The target is ClpP, the protein-cleaving subunit of the Clp protease, from Bacillus thuringiensis.

Target sequence: MTVKIDVKGPIISNDEAWIYDWFEMDATSPGKITKQLDNANSEDLIVSINSPGGYVDEGSEIYTALKNYSGHVEVQIVGLAASAASVIAMAGDKVRNCINQ

The site combines a helical stretch rich in aromatic side chains (E16, W18, I19, Y20, W22, F23) with loop residues G9, P10, M25, D26 and P52 through Y55.

The binder is a nanobody, starting from: QVQLQESGGGLVQAGGSLRLSCAASGTIFRIIVMGWYRQAPGKERELVASIFSGGSTNYADSVKGRFTISRDNAKNTVYLQMNSLKPEDTAVYYCAVIAEDGDRPGLYSAYWGQGTQVTVSS

The two are predicted to dock like this:
């Protein structure tokens, strides 16, 4: 079974997440990612990235959370992975560039 | 950094009107969306109105037809015209924005203000 996680929109702090949700705009926070990892039950992950980046510290926190995840992590870059998002992409056991798809 | 300055709150009789303003300042490249939320004591935050840079607007059902949101892009300011005010509109009103600041091009951040009290008496 493969669990899919999206890293879309800016990389933001947990304190900001409610504002983006409220405006219905894509964003990725460490808290959103860790909740999904907690529910993934060590199954294999596909992490789809389309993000211009954001806060470096939050990006590093997400990287660390993915690196500490017990299942296999495949990162698929489905658009942009810039700045902090490129750091997150480096957490994958396998990284694929899927833009041509 | 972006700073928000809210103004225009106060005490008003039911049926009256108020106009709230929120000016965004600082190192701003562009503002993507601006809006207002409110919170009364013991209640959860409620979206009141929002306006995107392209001009599209959203309103809470409880305020449709009575409140109007607008923005002045040159001044990075959002306004909330509140007409036909009711006691249940009593709350602290907060401005919120998502903006790309000039210190980190291509990166968006969210900001919110300290709030302005609106009190509607019967």
């Amino acid at each position: 079974m493969t669990v899919k996680i999206d890293v879309k929109g800016p990389i933001i702090s947990n304190d900001e997440a409610w504002i983006y949700d409220w405006f219905e705009m894509d964003a990725t926070s460490p808290g959103k990612i860790t909740k999904q990892l907690d529910n993934a039950n060590s199954e294999d992950l596909i992490v789809s990235i389309n993000s211009p980046g954001g806060y470096v510290d939050e990006g590093s926190e997400i990287y660390t959370a993915l690196k500490n995840y017990s299942g296999h992590v495949e990162v698929q870059i489905v658009g942009l992975a810039a700045s902090a998002a490129s750091v997150i992409a480096m957490a994958g056991d396998k990284v694929r560039n899927c833009i041509n798809q | 950094q972006v700073q928000l300055q809210e103004s225009g709150g106060g005490l008003v009789q039911a049926g009256g009107s108020l106009r709230l303003s929120c000016a965004a300042s600082g190192t701003i490249f562009r503002i993507i969306v601006m809006g207002w939320y409110r919170q009364a004591p013991g209640k959860e935050r409620e979206l009141v109105a929002s306006i995107f840079s392209g001009g599209s607007t959203n309103y809470a059902d409880s305020v449709k037809g009575r409140f109007t949101i607008s923005r002045d892009n040159a001044k990075n300011t959002v306004y909330l015209q509140m007409n036909s005010l009711k006691p249940e509109d009593t709350a602290v009103y907060y401005c919120a924005v998502i903006a790309e600041d000039g210190d980190r091009p291509g990166l968006y951040s969210a900001y919110w203000g300290q709030g302005t009290q609106v009190t509607v008496s019967s």

All structures and binding effects here are computed predictions, and none comes from an experiment. Each design is made from, and compared with, the best so far, called the template. Replacements are always in the binder, whose variable loops are CDR1, CDR2 and CDR3.

## Design 1

Q: The starting nanobody cannot be placed reliably on the target. What does V33G+F52N+Y108W, one replacement per CDR, do?

A: It is predicted to strengthen binding greatly and becomes the template. W108 lies against target P10, Y20, M25 and D26, hydrogen-bonding to the D26 backbone. G33 grazes target F23, while N52 makes no lasting contact. Tryptophan's broad ring and the room left by glycine may both help.

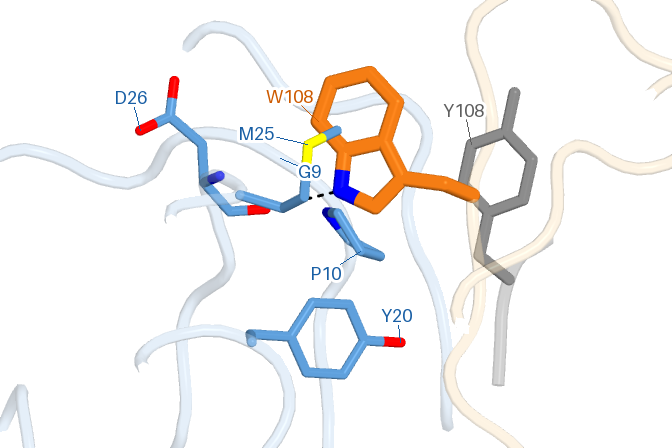
Y108W beside target P10, Y20, M25 and D26, with the old side chain gray, the new orange and target residues blue. In every panel, a dashed line is a polar contact in that particular model; the discussion ignores those that don't recur across predictions.

## Design 2

Q: I32 and W108 both touch target M25, and W108 also meets P10, Y20 and D26. How does I32K+W108I fare?

A: It ranks lower. K32 still reaches M25, but I108 keeps only P10 and Y20, and binder L107 loses target P52. Isoleucine is probably too small to span this patch.

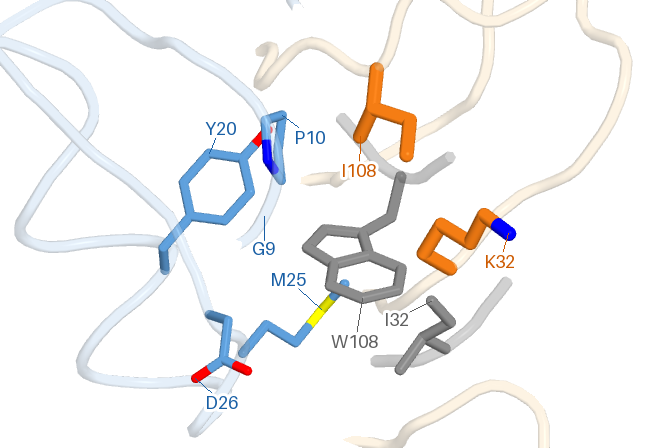
I32K+W108I near target P10, Y20, M25 and D26.

## Design 3

Q: I32 touches target M25, G33 and G35 skim F23, and I98 meets I19, Y20, F23 and M25. What follows from I32V+G33L+G35L+I98R?

A: The design comes out far behind in the prediction, with no reliable placement. The leucines may crowd F23, and arginine would bring charge into a greasy patch.

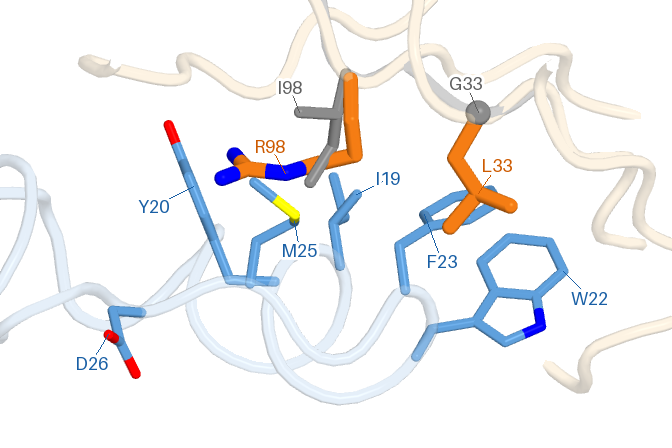
G33L+I98R overlaid on the template's pose, near target I19, Y20, F23 and M25.

## Design 4

Q: In CDR3, I98 rests against that same patch and S109 brushes target Y20. What about I98V+S109R?

A: This pair is predicted to be helpful and is carried forward. V98 keeps only target F23, while R109 lies along target Y55 and hydrogen-bonds to it. Arginine's length and polar tip suit a tyrosine partner, plausibly outweighing the contacts valine gives up.

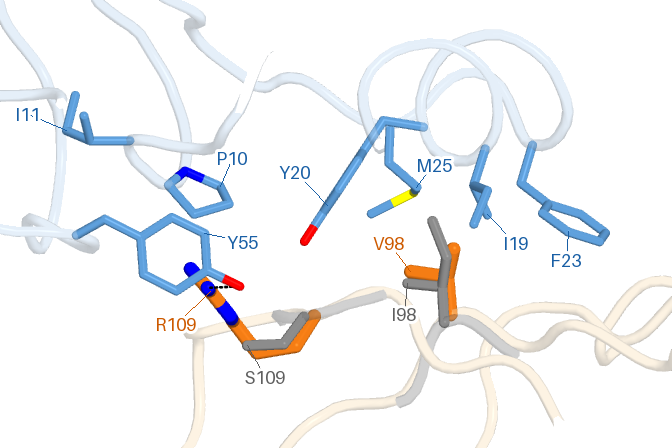
I98V+S109R with target I19, Y20, F23, M25 and Y55.

## Design 5

Q: I32 touches target M25, while V97, D101 and D103 in CDR3 have no stable target partner. Where does I32W+V97I+D101S+D103Y rank?

A: It ranks higher and becomes the template. W32 rests on target M25, I97 grazes I19 and F23, and binder W108 gains target G9. S101 and Y103 make no lasting contact. Extra nonpolar surface may explain the gain, though no replacement can be credited alone.

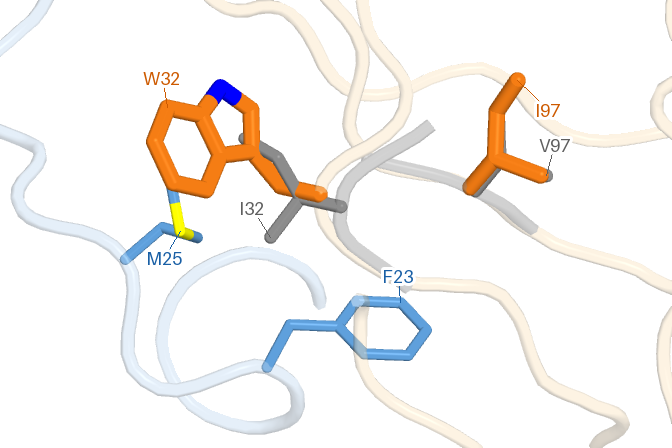
I32W+V97I beside target F23 and M25.

## Design 6

Q: G33 skims target F23, and R109 leans on target Y55. What happens with G33V+R109S?

A: Predicted binding weakens sharply, and no dependable pose emerges. Serine is likely too short to reach Y55, and valine may take up space needed near F23.

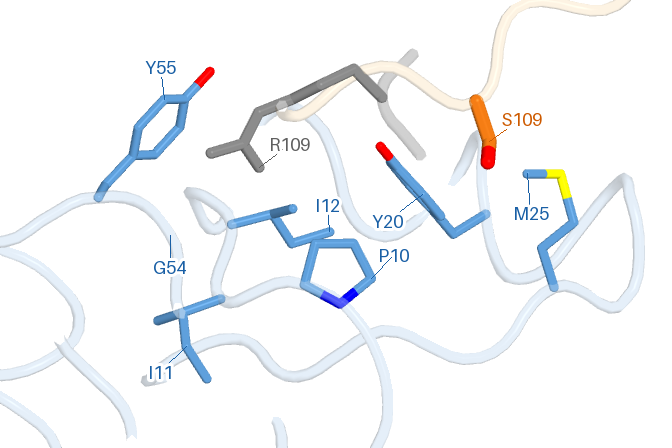
R109S with target Y20, G54 and Y55.

## Design 7

Q: G33 and A96 lightly touch the target helix, and W108 covers target G9, P10, Y20, M25 and D26. How does G33V+A96M+W108Y compare?

A: It ranks far lower. V33 meets target F23, and M96 reaches W18, I19, W22 and F23. Y108 keeps the D26 hydrogen bond but covers less, while binder L47 and S50 lose target W18 and W22, respectively. The added bulk may shift the helix away from its other partners.

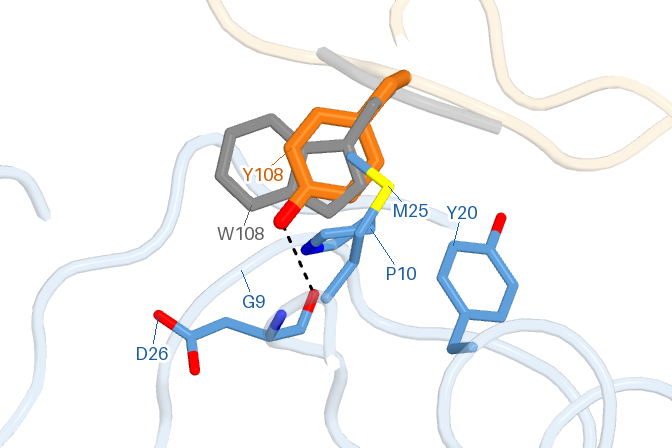
W108Y among target G9, P10, Y20, M25 and D26.

## Design 8

Q: G33 grazes target F23, and G35 grazes W22 and F23. What does G33A+G35Y do?

A: It is predicted to be very harmful, leaving the binder's position uncertain. These glycines, lacking side chains, probably leave room for the target's rings.

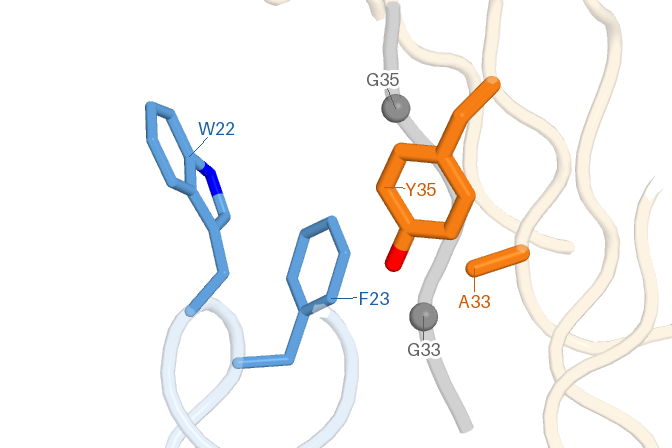
G33A+G35Y beside target W22 and F23.

## Design 9

Q: W32 touches target M25, S50 meets W22 and F23, W108 covers the patch around Y20, and R109 meets Y55. What comes of W32L+S50W+W108L+R109I?

A: It falls far behind in the prediction and cannot be placed reliably. Smaller side chains may lose reach while W50 crowds the helix, but these effects cannot be separated.

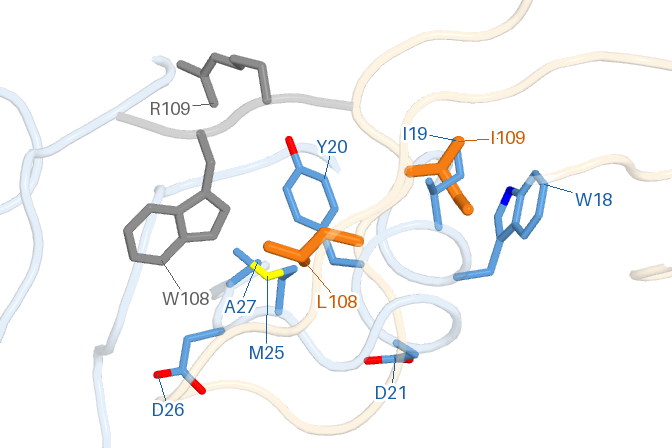
W108L+R109I overlaid on the template's pose, near target I19, Y20, M25 and D26.

## Design 10

Q: R104 hydrogen-bonds to the target P52 backbone, while W32, W108 and R109 touch target M25, the Y20 patch and Y55. How does W32Y+R104Y+W108Y+R109S do?

A: It ranks much lower, with no settled pose. Tyrosine offers less surface than tryptophan, and removing both arginines may release the target loop carrying P52 and Y55.

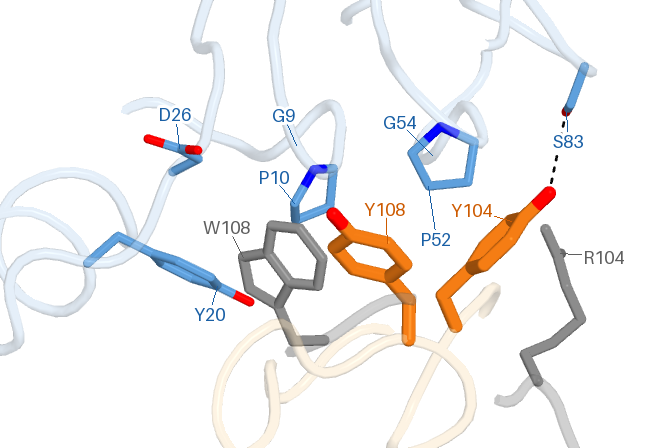
R104Y+W108Y with target P10, Y20, D26 and P52.

## Design 11

Q: S50 sits against target W22 and F23, L107 against P10 and P52, and R109 against Y55. What is the effect of S50G+L107K+R109I?

A: The set is predicted to weaken binding greatly, and the docking becomes uncertain. Among several possible causes, charged lysine may suit the nonpolar proline rings less well than leucine.

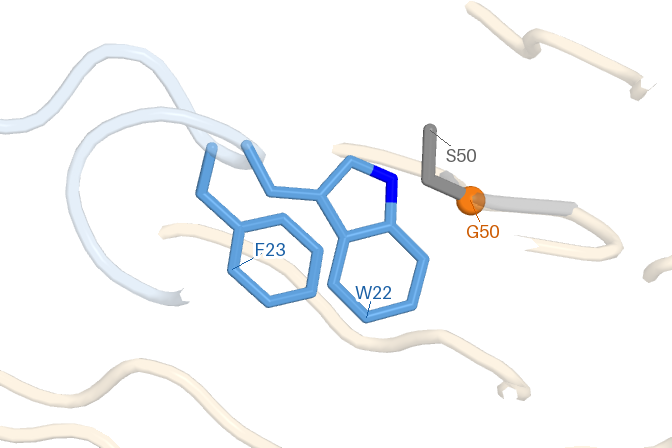
S50G overlaid on the template's pose, beside target W22 and F23.

## Design 12

Q: G33, G35 and A96 all skim the target helix around F23. Where does G33F+G35T+A96V land?

A: It lands far behind in the prediction, without a trustworthy pose. Each replacement adds volume, suggesting that these light contacts mark a tight space.

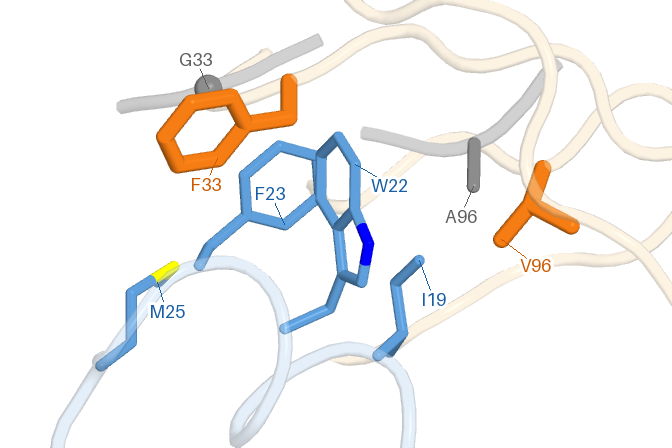
G33F+A96V near target I19, W22, F23 and M25.

## Design 13

Q: M34 brushes target F23, and R109 rests on Y55. What does M34W+R109F bring?

A: It ranks lower. W34 still only brushes F23. F109 contacts target I12, G54 and Y55, and binder L107 gains target G53, but W108 no longer presses against target D26. That loss may matter, though the contacts do not clearly explain the result.

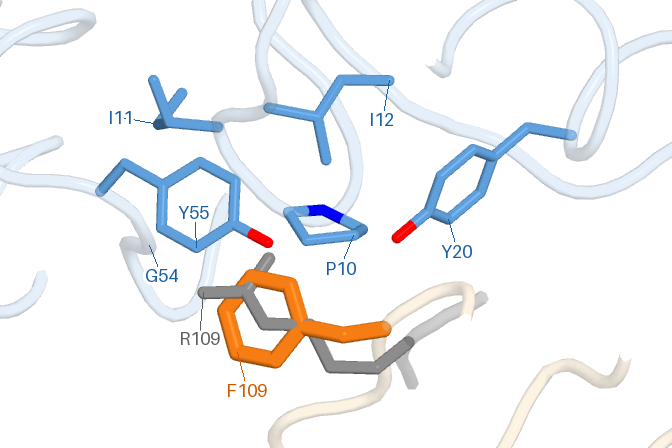
R109F with target I12, G54 and Y55.

## Design 14

Q: S50 meets target W22 and F23, and W108 bridges target P10, Y20 and D26. How does S50F+W108M fare?

A: A large loss of binding is predicted, with no reliable placement. Phenylalanine may not fit where serine does, and flexible methionine lacks tryptophan's flat face.

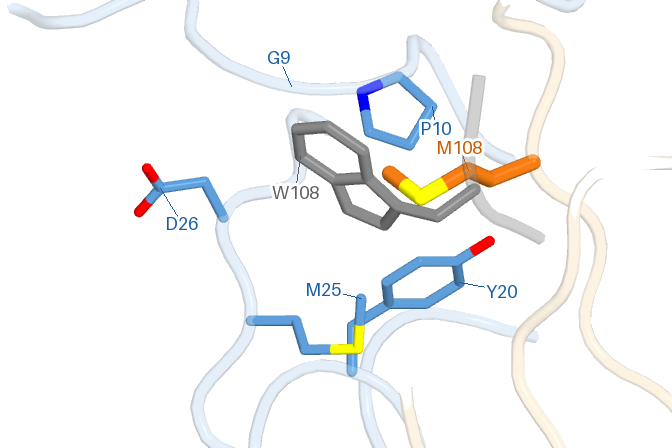
W108M among target G9, P10, Y20, M25 and D26.

## Design 15

Q: G33 and G35 skim target F23, L107 touches P10 and P52, and R109 touches Y55. What about G33R+G35P+L107A+R109I?

A: It ranks far lower, and its pose is unresolved. Arginine and proline may crowd or distort CDR1, while the shorter CDR3 side chains probably give up loop contacts.

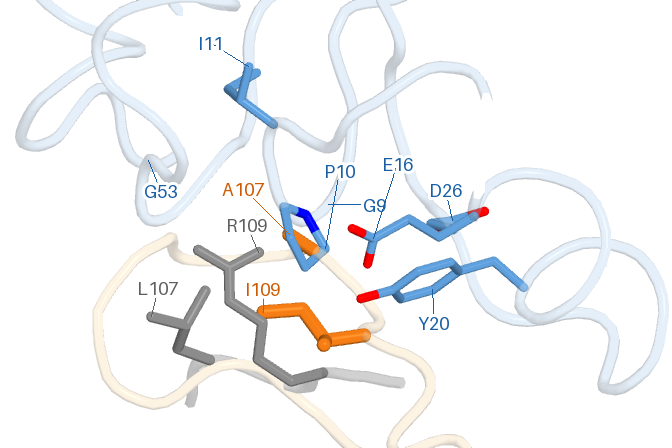
L107A+R109I overlaid on the template's pose, near target P10, Y20 and G53.

## Design 16

Q: I97 grazes target I19 and F23, and R109 lies along Y55. What follows from I97V+R109H?

A: The pair comes out behind in the prediction. V97 has no lasting contact, and H109 merely brushes target Y20. Histidine seems to lack the reach to Y55.

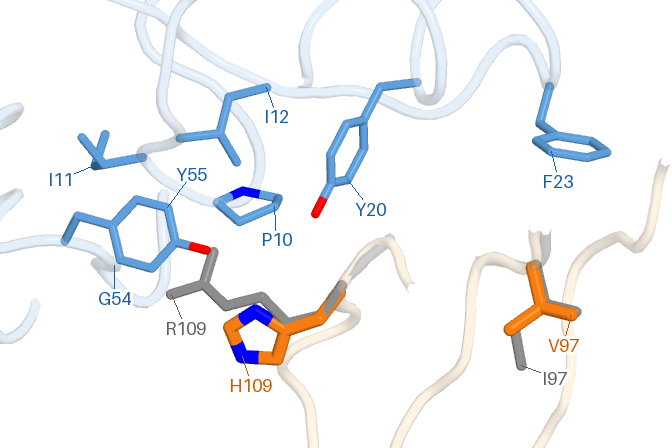
I97V+R109H with target Y20, F23 and Y55.

## Design 17

Q: G33 skims target F23, R109 meets Y55, and A110 touches I19 and Y20, its backbone hydrogen-bonding to Y20. What does G33P+R109H+A110P do?

A: It is predicted to be very harmful, and no clear pose remains. Proline restricts the backbone and lacks an amide hydrogen, so it may disturb both loops and the bond to Y20.

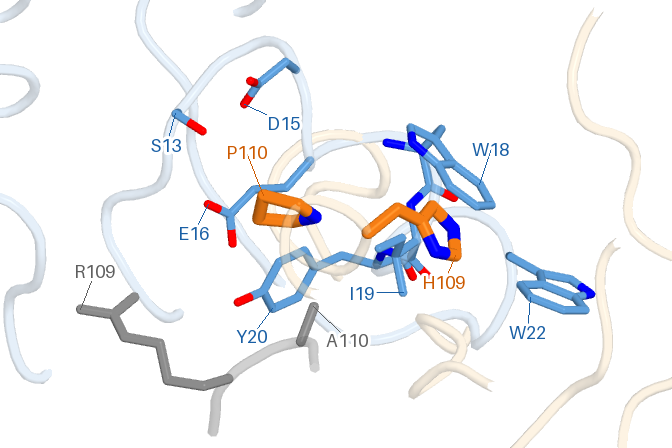
R109H+A110P overlaid on the template's pose, near target E16, I19 and Y20.

## What the predictions favor

Design 5 ranks best overall, far above the start, and carries I32W+V33G+F52N+V97I+I98V+D101S+D103Y+Y108W+S109R.

Its sequence: QVQLQESGGGLVQAGGSLRLSCAASGTIFRIWGMGWYRQAPGKERELVASINSGGSTNYADSVKGRFTISRDNAKNTVYLQMNSLKPEDTAVYYCAIVAESGYRPGLWRAYWGQGTQVTVSS

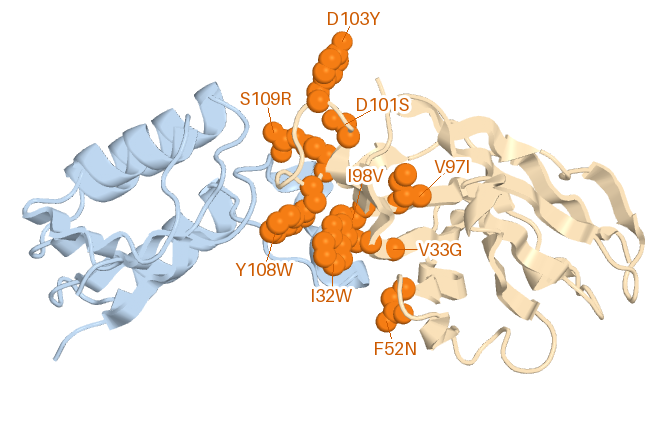
The final complex, with the target pale blue, the binder pale orange and side chains that differ from the start as orange spheres.

Because replacements always come in groups, preferences at single positions are inferences. In CDR3, the predictions favor a broad aromatic W108 across target G9, P10, Y20, M25 and D26, a nonpolar L107 against the target prolines, and long arginines at 104 and 109 reaching target P52 and Y55. Small A110 sits against target I19 and Y20.

Binder W32 and V98 supply nonpolar contact with target M25, and V98 also meets F23. Framework residues Y37, R45, L47 and W112, never varied here, line the target helix.

Opposite target W22 and F23, the predictions favor keeping the binder small, with G33, G35, S50 and A96. They disfavor designs that add bulk there, shrink W108, replace R109 or put proline into the contact loops, even where a larger side chain makes new contacts.